A leucine near the end of the target chain, in a short loop just past the last helix, offers a hydrophobic side chain flanked by asparagine and glycine. The target is the CRISPR type III-B/RAMP module-associated protein Cmr5 from an Acidobacteriota bacterium, and the binder is a nanobody, numbered sequentially. All structures here are modeled, so every effect on binding is a prediction and not a measurement.

Target sequence: MRNLAQKRARFALECVQEANRDLNETELEKFSSFAAGSPSVILQNGFGQALVFWLSKGKSRHLKVYDALGKWLKEQGFLKAFNADRRVELIEELCEMDQRKYLAAQKESLAFLEWYKRFANSNLGG

Starting nanobody: QVQLVESGGGLVQAGDSLRLSCAASGRTDSLLTMGWFRQAPGKERERVASIWIEYDSTDYADSVKGRFTISRDNAKRTLYLQMNTLKPEDTAVYYCAAKDDSGRLYWGQGTQVTVSS

Backbone model:
């Protein structure tokens, strides 16, 4: 049985392993660099604005971070659904959250990204 | 600060097995990942297998899945690659690699594996 911190770490590692399978070496290098700064984008710009920005830029590195968060937030019960074919639905659900739930989702996303960036930066690929 | 030395390469026939070893020395407690890469003549170096040490979580290239197994002996600070059902296309120089908690990447000198048909 794993506690929340262990579940968060394992899930983040699995998402990095998915990036290893999906991205070539050049893309992995850019992904690792982007992942390292991803918590700061949320802290400096706001949670919803960071997600909108990543979706609008749409490069593989942005979408990998976006999708990892969407999957994790769904796993943790913050989202009713997440589907990479309809990414905008994540933002739509956030817009409908009350303030308490929104701030909890933001806090959880930041905690997840600390593990995610650690694994992305220790990856041998890229 | 970290030295990696490969051994166990050689000339074998298709269908044979080999086990590669990578001895790690120096400040090995800071290592987060280790893995094996290979480079065939005229080709770019490619990742064969890797492991996140603390989590025993592994990745394999599609071309070796089911045939190769990466493992580690913590007490001996040794990384292994068990290579089963070898094919001529597995012929390459195999390199051990490791990455520490600062992102520094270390390479071994390589060991030749040649698989004849």
């Amino acid at each position: 049985m794993r506690n929340l911190a262990q579940k968060r770490a394992r899930f983040a590692l699995e998402c990095v392993q998915e990036a290893n399978r999906d991205l070539n070496e050049t893309e992995l290098e850019k992904f690792s660099s982007f992942a390292a700064g991803s918590p700061s984008v949320i802290l400096q710009n706001g949670f919803g604005q960071a997600l909108v920005f990543w979706l609008s830029k749409g490069k593989s590195r942005h979408l990998k971070v976006y999708d990892a968060l969407g999957k994790w937030l769904k796993e943790q019960g913050f989202l009713k659904a997440f589907n990479a074919d309809r990414r905008v639905e994540l933002i739509e659900e956030l817009c409908e959250m009350d303030q308490r739930k929104y701030l909890a989702a933001q806090k959880e996303s930041l905690a997840f990204l600390e593990w995610y960036k650690r694994f992305a930066n220790s990856n041998l690929g890229g | 600060q970290v030295q990696l030395v490969e051994s166990g390469g050689g000339l074998v026939q298709a269908g044979d097995s080999l086990r590669l070893s990578c001895a790690a020395s120096g400040r090995t407690d800071s290592l987060l990942t280790m893995g094996w890469f290979r480079q065939a003549p005229g080709k770019e170096r490619e990742r064969v297998a890797s492991i996140w040490i603390e989590y025993d979580s592994t990745d394999y290239a599609d071309s070796v899945k089911g045939r190769f197994t990466i493992s580690r002996d913590n007490a001996k600070r040794t990384l292994y690659l068990q290579m089963n059902t070898l094919k001529p296309e597995d012929t390459a120089v195999y390199y051990c690699a490791a990455k520490d908690d600062s992102g520094r990447l270390y390479w071994g000198q390589g060991t030749q594996v040649t698989v004849s048909s």

That leucine, target L124, initially rests against binder T33, F37 and K99. In the binder's CDR2, W52 and Y55 cover target L13 and F119, while S57, T58 and D59 hydrogen-bond to target Q17 or N20. This design is the first lead.

The first candidate changes S to R at position 50, S to D at 57 and D to E at 59, and is expected to reduce affinity sharply. No reliable complex emerges. These CDR2 substitutions may disturb the hydrogen bonds to target Q17 and N20, or crowd target L124 with arginine. The lead stands.

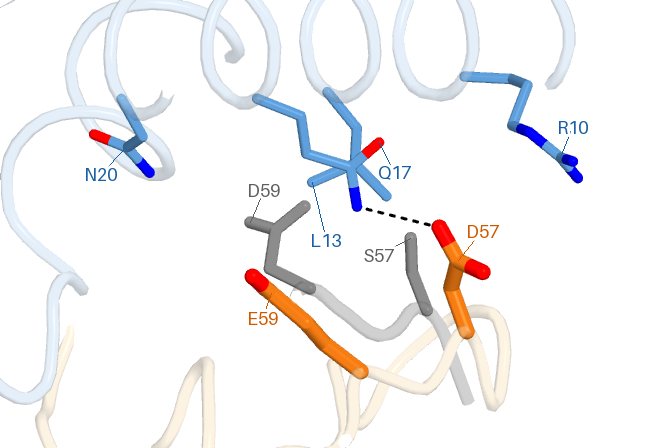
S to D at 57 and D to E at 59 near target R10, L13, Q17 and N20, with old side chains gray, new ones orange and target residues blue. Throughout, dashed lines are the polar contacts of just the one model drawn; some don't hold up in repeat predictions, and the text doesn't count them.

Changing D to S at position 29, L to R at 32 and L to R at 105 is expected to enhance affinity. In CDR3, L105 only grazed target L124, whereas arginine packs against it and hydrogen-bonds to the backbone of target L124 and G126. That plausibly outweighs placing binder R32 near the like charge of target R118. Position 29 makes no lasting contact either way. All three substitutions carry forward.

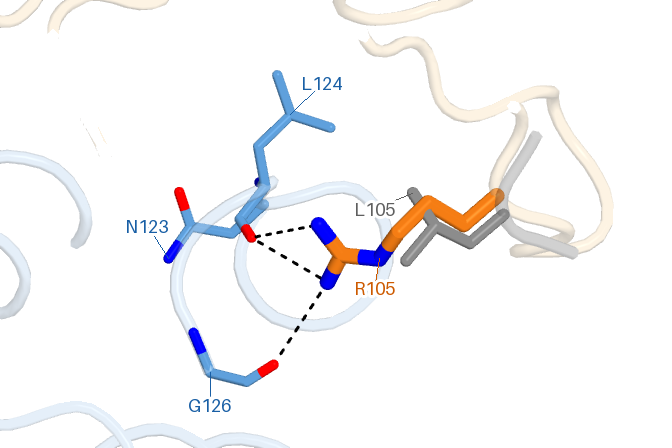
L to R at 105 beside target N123, L124 and G126.

A candidate with D to G at position 56, D to E at 101 and R to E at 104 outperforms the current lead in silico and replaces it. Direct contacts explain little, since only E101 reaches the target, brushing N121. Elsewhere, binder R47 gains a salt bridge with target E25, D59 takes over from S57 in bonding to target Q17, and W52 loses its hydrogen bond to target S122.

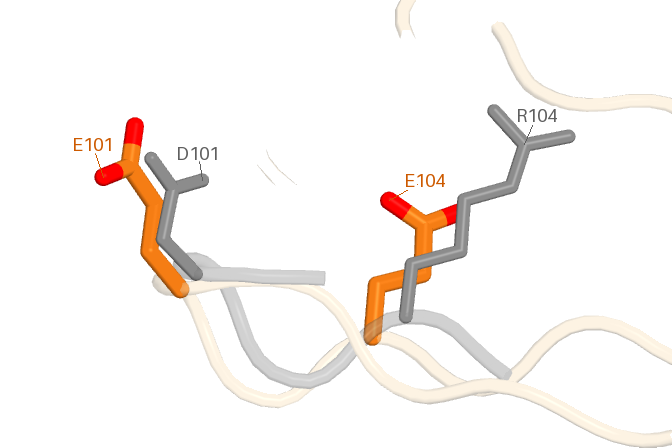
D to E at 101 and R to E at 104, with no target residue close enough to draw.

Substituting Y to G at position 55, S to K at 57 and D to I at 59 is expected to reduce affinity greatly. The binder has no dependable placement. Glycine removes the ring that covered target L13 and F119, and isoleucine cannot reproduce the side-chain hydrogen bonds to target Q17 and N20; either loss could matter.

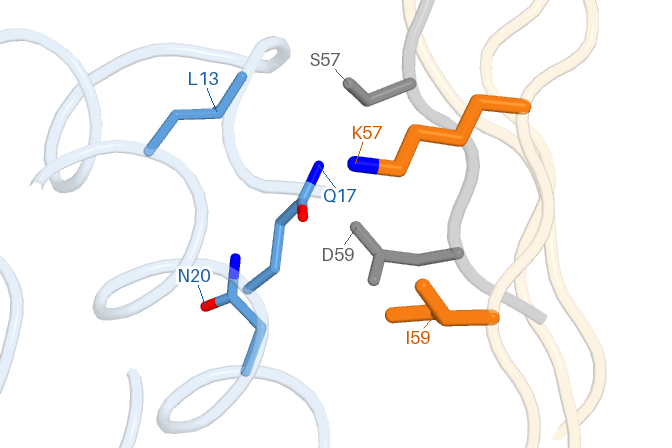
S to K at 57 and D to I at 59 near target L13, Q17 and N20.

With T to H at position 33, G to A at 35 and W to F at 52, the design underperforms badly in silico. Its orientation is unresolved. The tryptophan spanned target L13, V16, F119, S122 and N123, which a smaller ring may cover poorly, although the two CDR1 substitutions also add bulk near target L124.

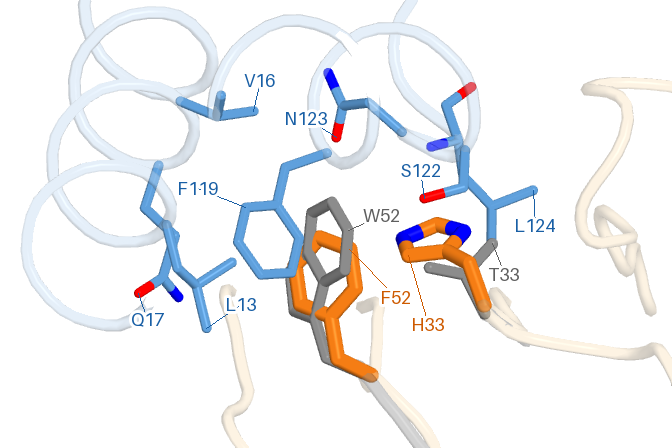
W to F at 52 and T to H at 33, overlaid on the earlier pose with target L13, V16, Q17, F119 and S122 to L124.

Pairing T to H at position 33 with A to M at 98 is expected to reduce affinity. Histidine bonds to the backbone of target L124 instead of S122, and methionine, like alanine, only skims L124. Despite some new contacts, the R47 salt bridge and the packing of Y55 on target F119 disappear, suggesting a less favorable seating. The current lead is retained.

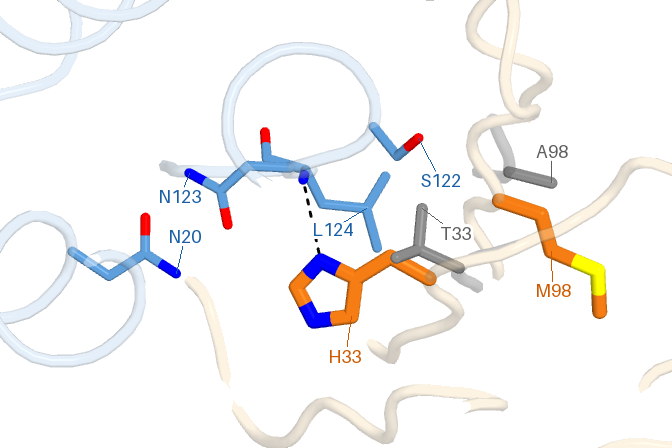
T to H at 33 and A to M at 98 near target N20, S122, N123 and L124.

The combination of G to A at position 35, S to E at 57 and D to T at 59 falls far behind in silico. No credible pose results. Threonine is polar but may lack the reach and charge that suit aspartate to the amides of target Q17 and N20; its effect is not isolated.

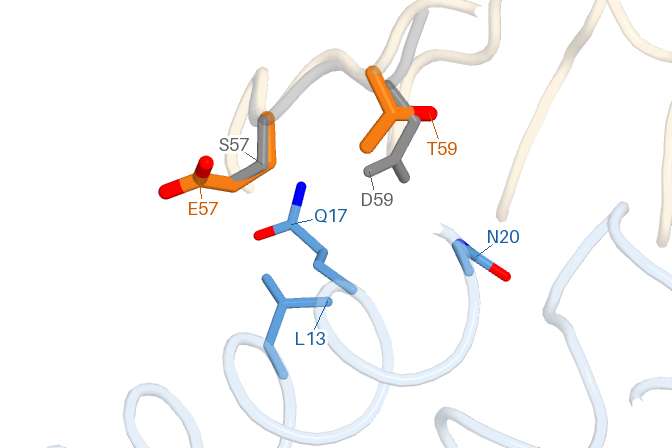
D to T at 59 and S to E at 57, overlaid on the earlier pose with target L13, Q17 and N20.

Changing R to A at position 32 and W to T at 52 is expected to reduce affinity substantially. The complex is poorly defined. Alanine shortens a side chain that lay against target S122, while threonine probably leaves much of the hydrophobic patch around target L13 and F119 uncovered.

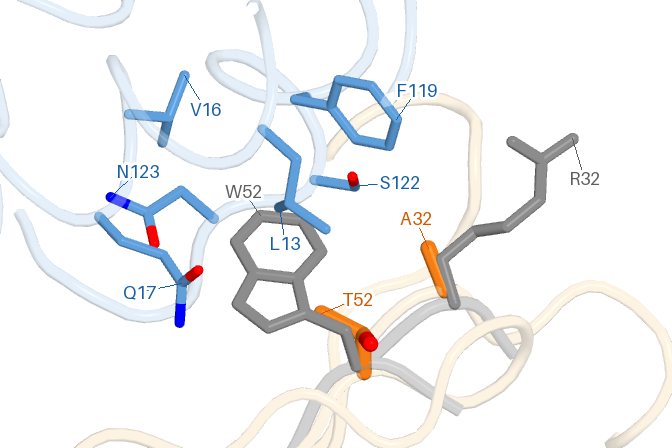
W to T at 52 and R to A at 32, overlaid on the earlier pose with target L13, V16, Q17, F119, S122 and N123.

A design carrying W to V at position 52 and E to D at 101 underperforms by a wide margin in silico. It also lacks a trustworthy pose. Aspartate at 101 was compatible with earlier complexes, so suspicion falls on valine, which is hydrophobic but much smaller than tryptophan.

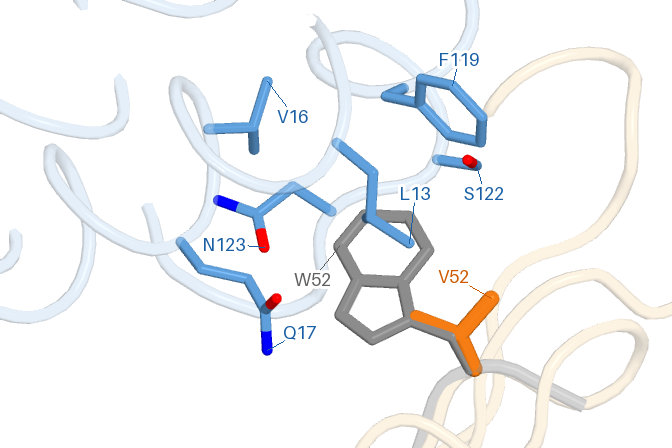
W to V at 52, overlaid on the earlier pose with target L13, V16, Q17, F119, S122 and N123.

Substituting R to I at position 32, Y to F at 55 and G to D at 103 is expected to reduce affinity severely. No convincing interface forms. Phenylalanine retains the ring that met target L13 and F119, and G103 scarcely reached target N121, so the old contacts offer no clear explanation.

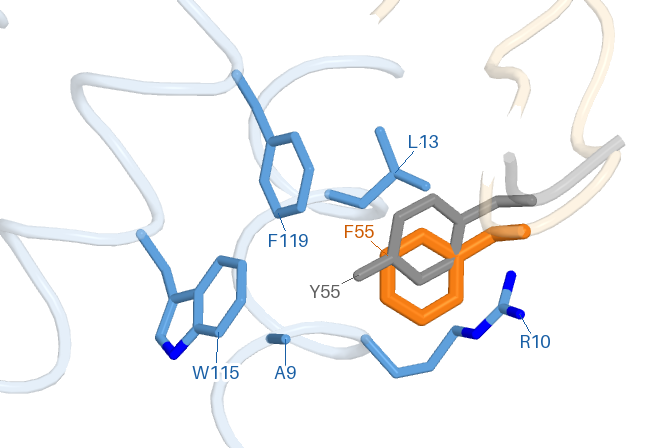
Y to F at 55 near target A9, R10, L13, W115 and F119.

With S to Q at position 57, T to I at 58 and D to A at 59, the candidate strongly underperforms in silico. Its placement is uncertain. Position 58 bonded to target Q17 through its backbone, which isoleucine retains, making the loss of the D59 carboxylate a likelier cause.

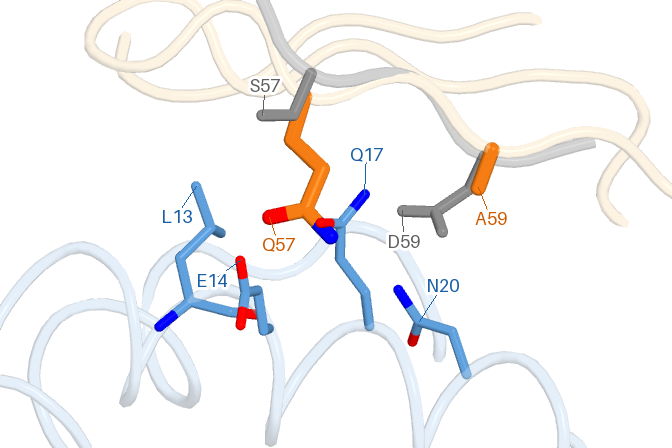
D to A at 59 and S to Q at 57, overlaid on the earlier pose with target L13, E14, Q17 and N20.

Two CDR3 substitutions, D to E at position 100 and G to D at 103, are expected to reduce affinity markedly. E100 lightly touches target N121 and S122, while D103 makes no stable contact. Binder E101 gains a salt bridge with target R118, but the R47 salt bridge is lost, as are hydrogen bonds from D59 to target Q17 and K99 to target N123. Replacing glycine may distort the loop.

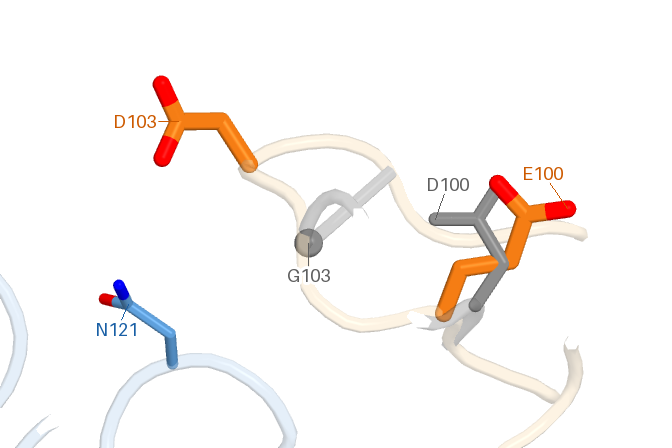
D to E at 100 and G to D at 103 near target N121.

Changing D to G at position 59, G to L at 103 and R to S at 105 leaves the design far below the current lead in silico. No reliable pose is found. The substitutions remove side chains that bonded to both target regions, the Q17 helix and the terminal loop, so the cause may be shared.

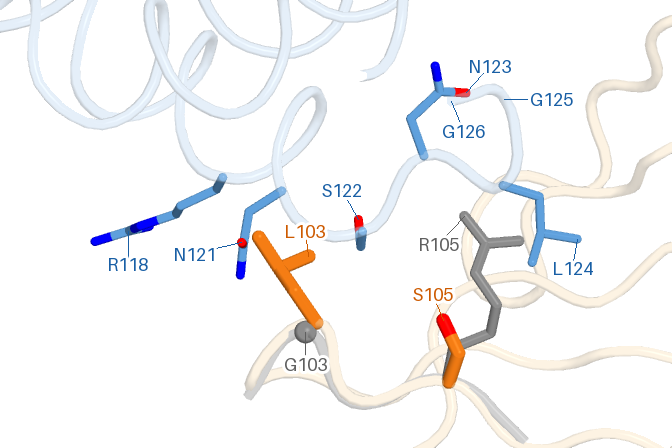
R to S at 105 and G to L at 103, overlaid on the earlier pose with target R118 and N121 to G126.

The candidate with G to M at position 35, S to A at 50 and W to L at 52 is expected to reduce affinity greatly. The binder finds no well-defined position. Leucine lacks the broad face of tryptophan, and the other substitutions reshape the surface that receives target L124.

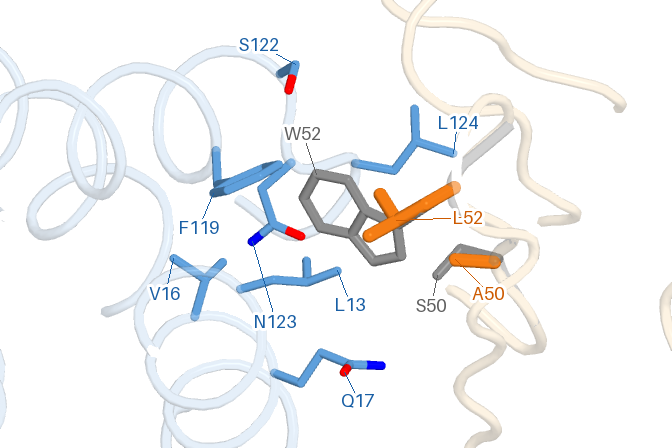
W to L at 52 and S to A at 50, overlaid on the earlier pose with target L13, V16, Q17, F119 and S122 to L124.

Combining G to E at position 35 with R to T at 105 underperforms heavily in silico. The pose is again unreliable. Glutamate may put charge against hydrophobic target L124, and threonine is probably too short to reach the backbone that arginine bonded. The current lead stays.

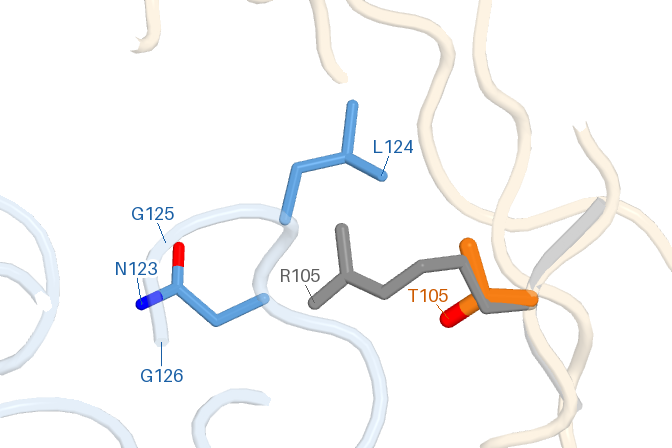
R to T at 105, overlaid on the earlier pose with target N123 to G126.

Changing R to A at position 32 and D to S at 100 is expected to enhance affinity. Both new residues only brush target S122. Binder E101 gains a salt bridge with target R118, the S102 backbone bonds to target N121, and A97 packs against target L124 as T33 and R105 ease away. Removing a positive charge near R118 may help, though neither substitution is isolated. Both are kept, and alanine's acceptance here points to position 52 in its earlier pairing.

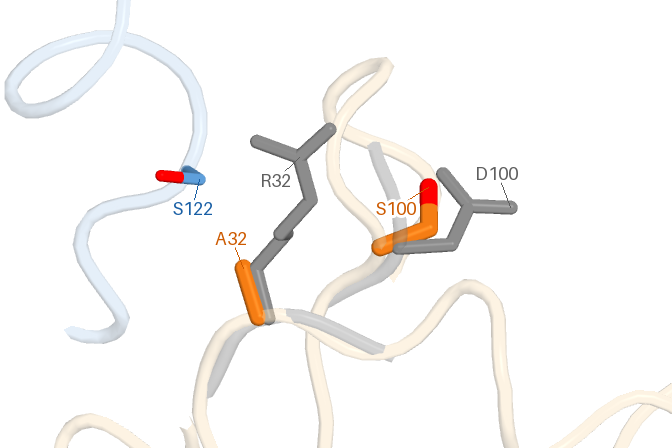
R to A at 32 and D to S at 100 beside target S122.

This candidate is the best overall, far outperforming the start in silico with a confidently modeled interface.

Final nanobody: QVQLVESGGGLVQAGDSLRLSCAASGRTSSLATMGWFRQAPGKERERVASIWIEYGSTDYADSVKGRFTISRDNAKRTLYLQMNTLKPEDTAVYYCAAKSESGERYWGQGTQVTVSS

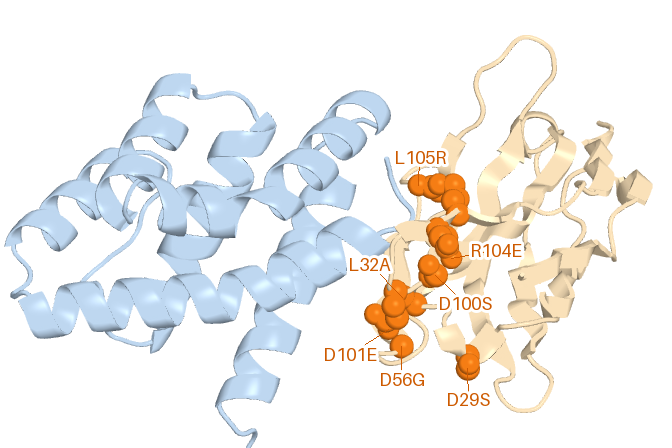
The final complex, with the target pale blue, the binder pale orange and side chains that differ from the start as orange spheres.

The predictions favor broad aromatic side chains, binder W52 and Y55, over target L13 and F119, and a short carboxylate, D59, facing target Q17 and N20. Target L124 is best received by binder F37 and the small G35, S50 and A97, with T33, K99 and R105 hydrogen-bonding to the nearby target backbone. Binder R47 and E101 complement the charges of target E25 and R118, although the latter salt bridge alone does not ensure a gain. The predictions disfavor shrinking W52 or R105, replacing D59 or T33, and adding side chains at G35 or G103, with the caveat that these changes always came with others.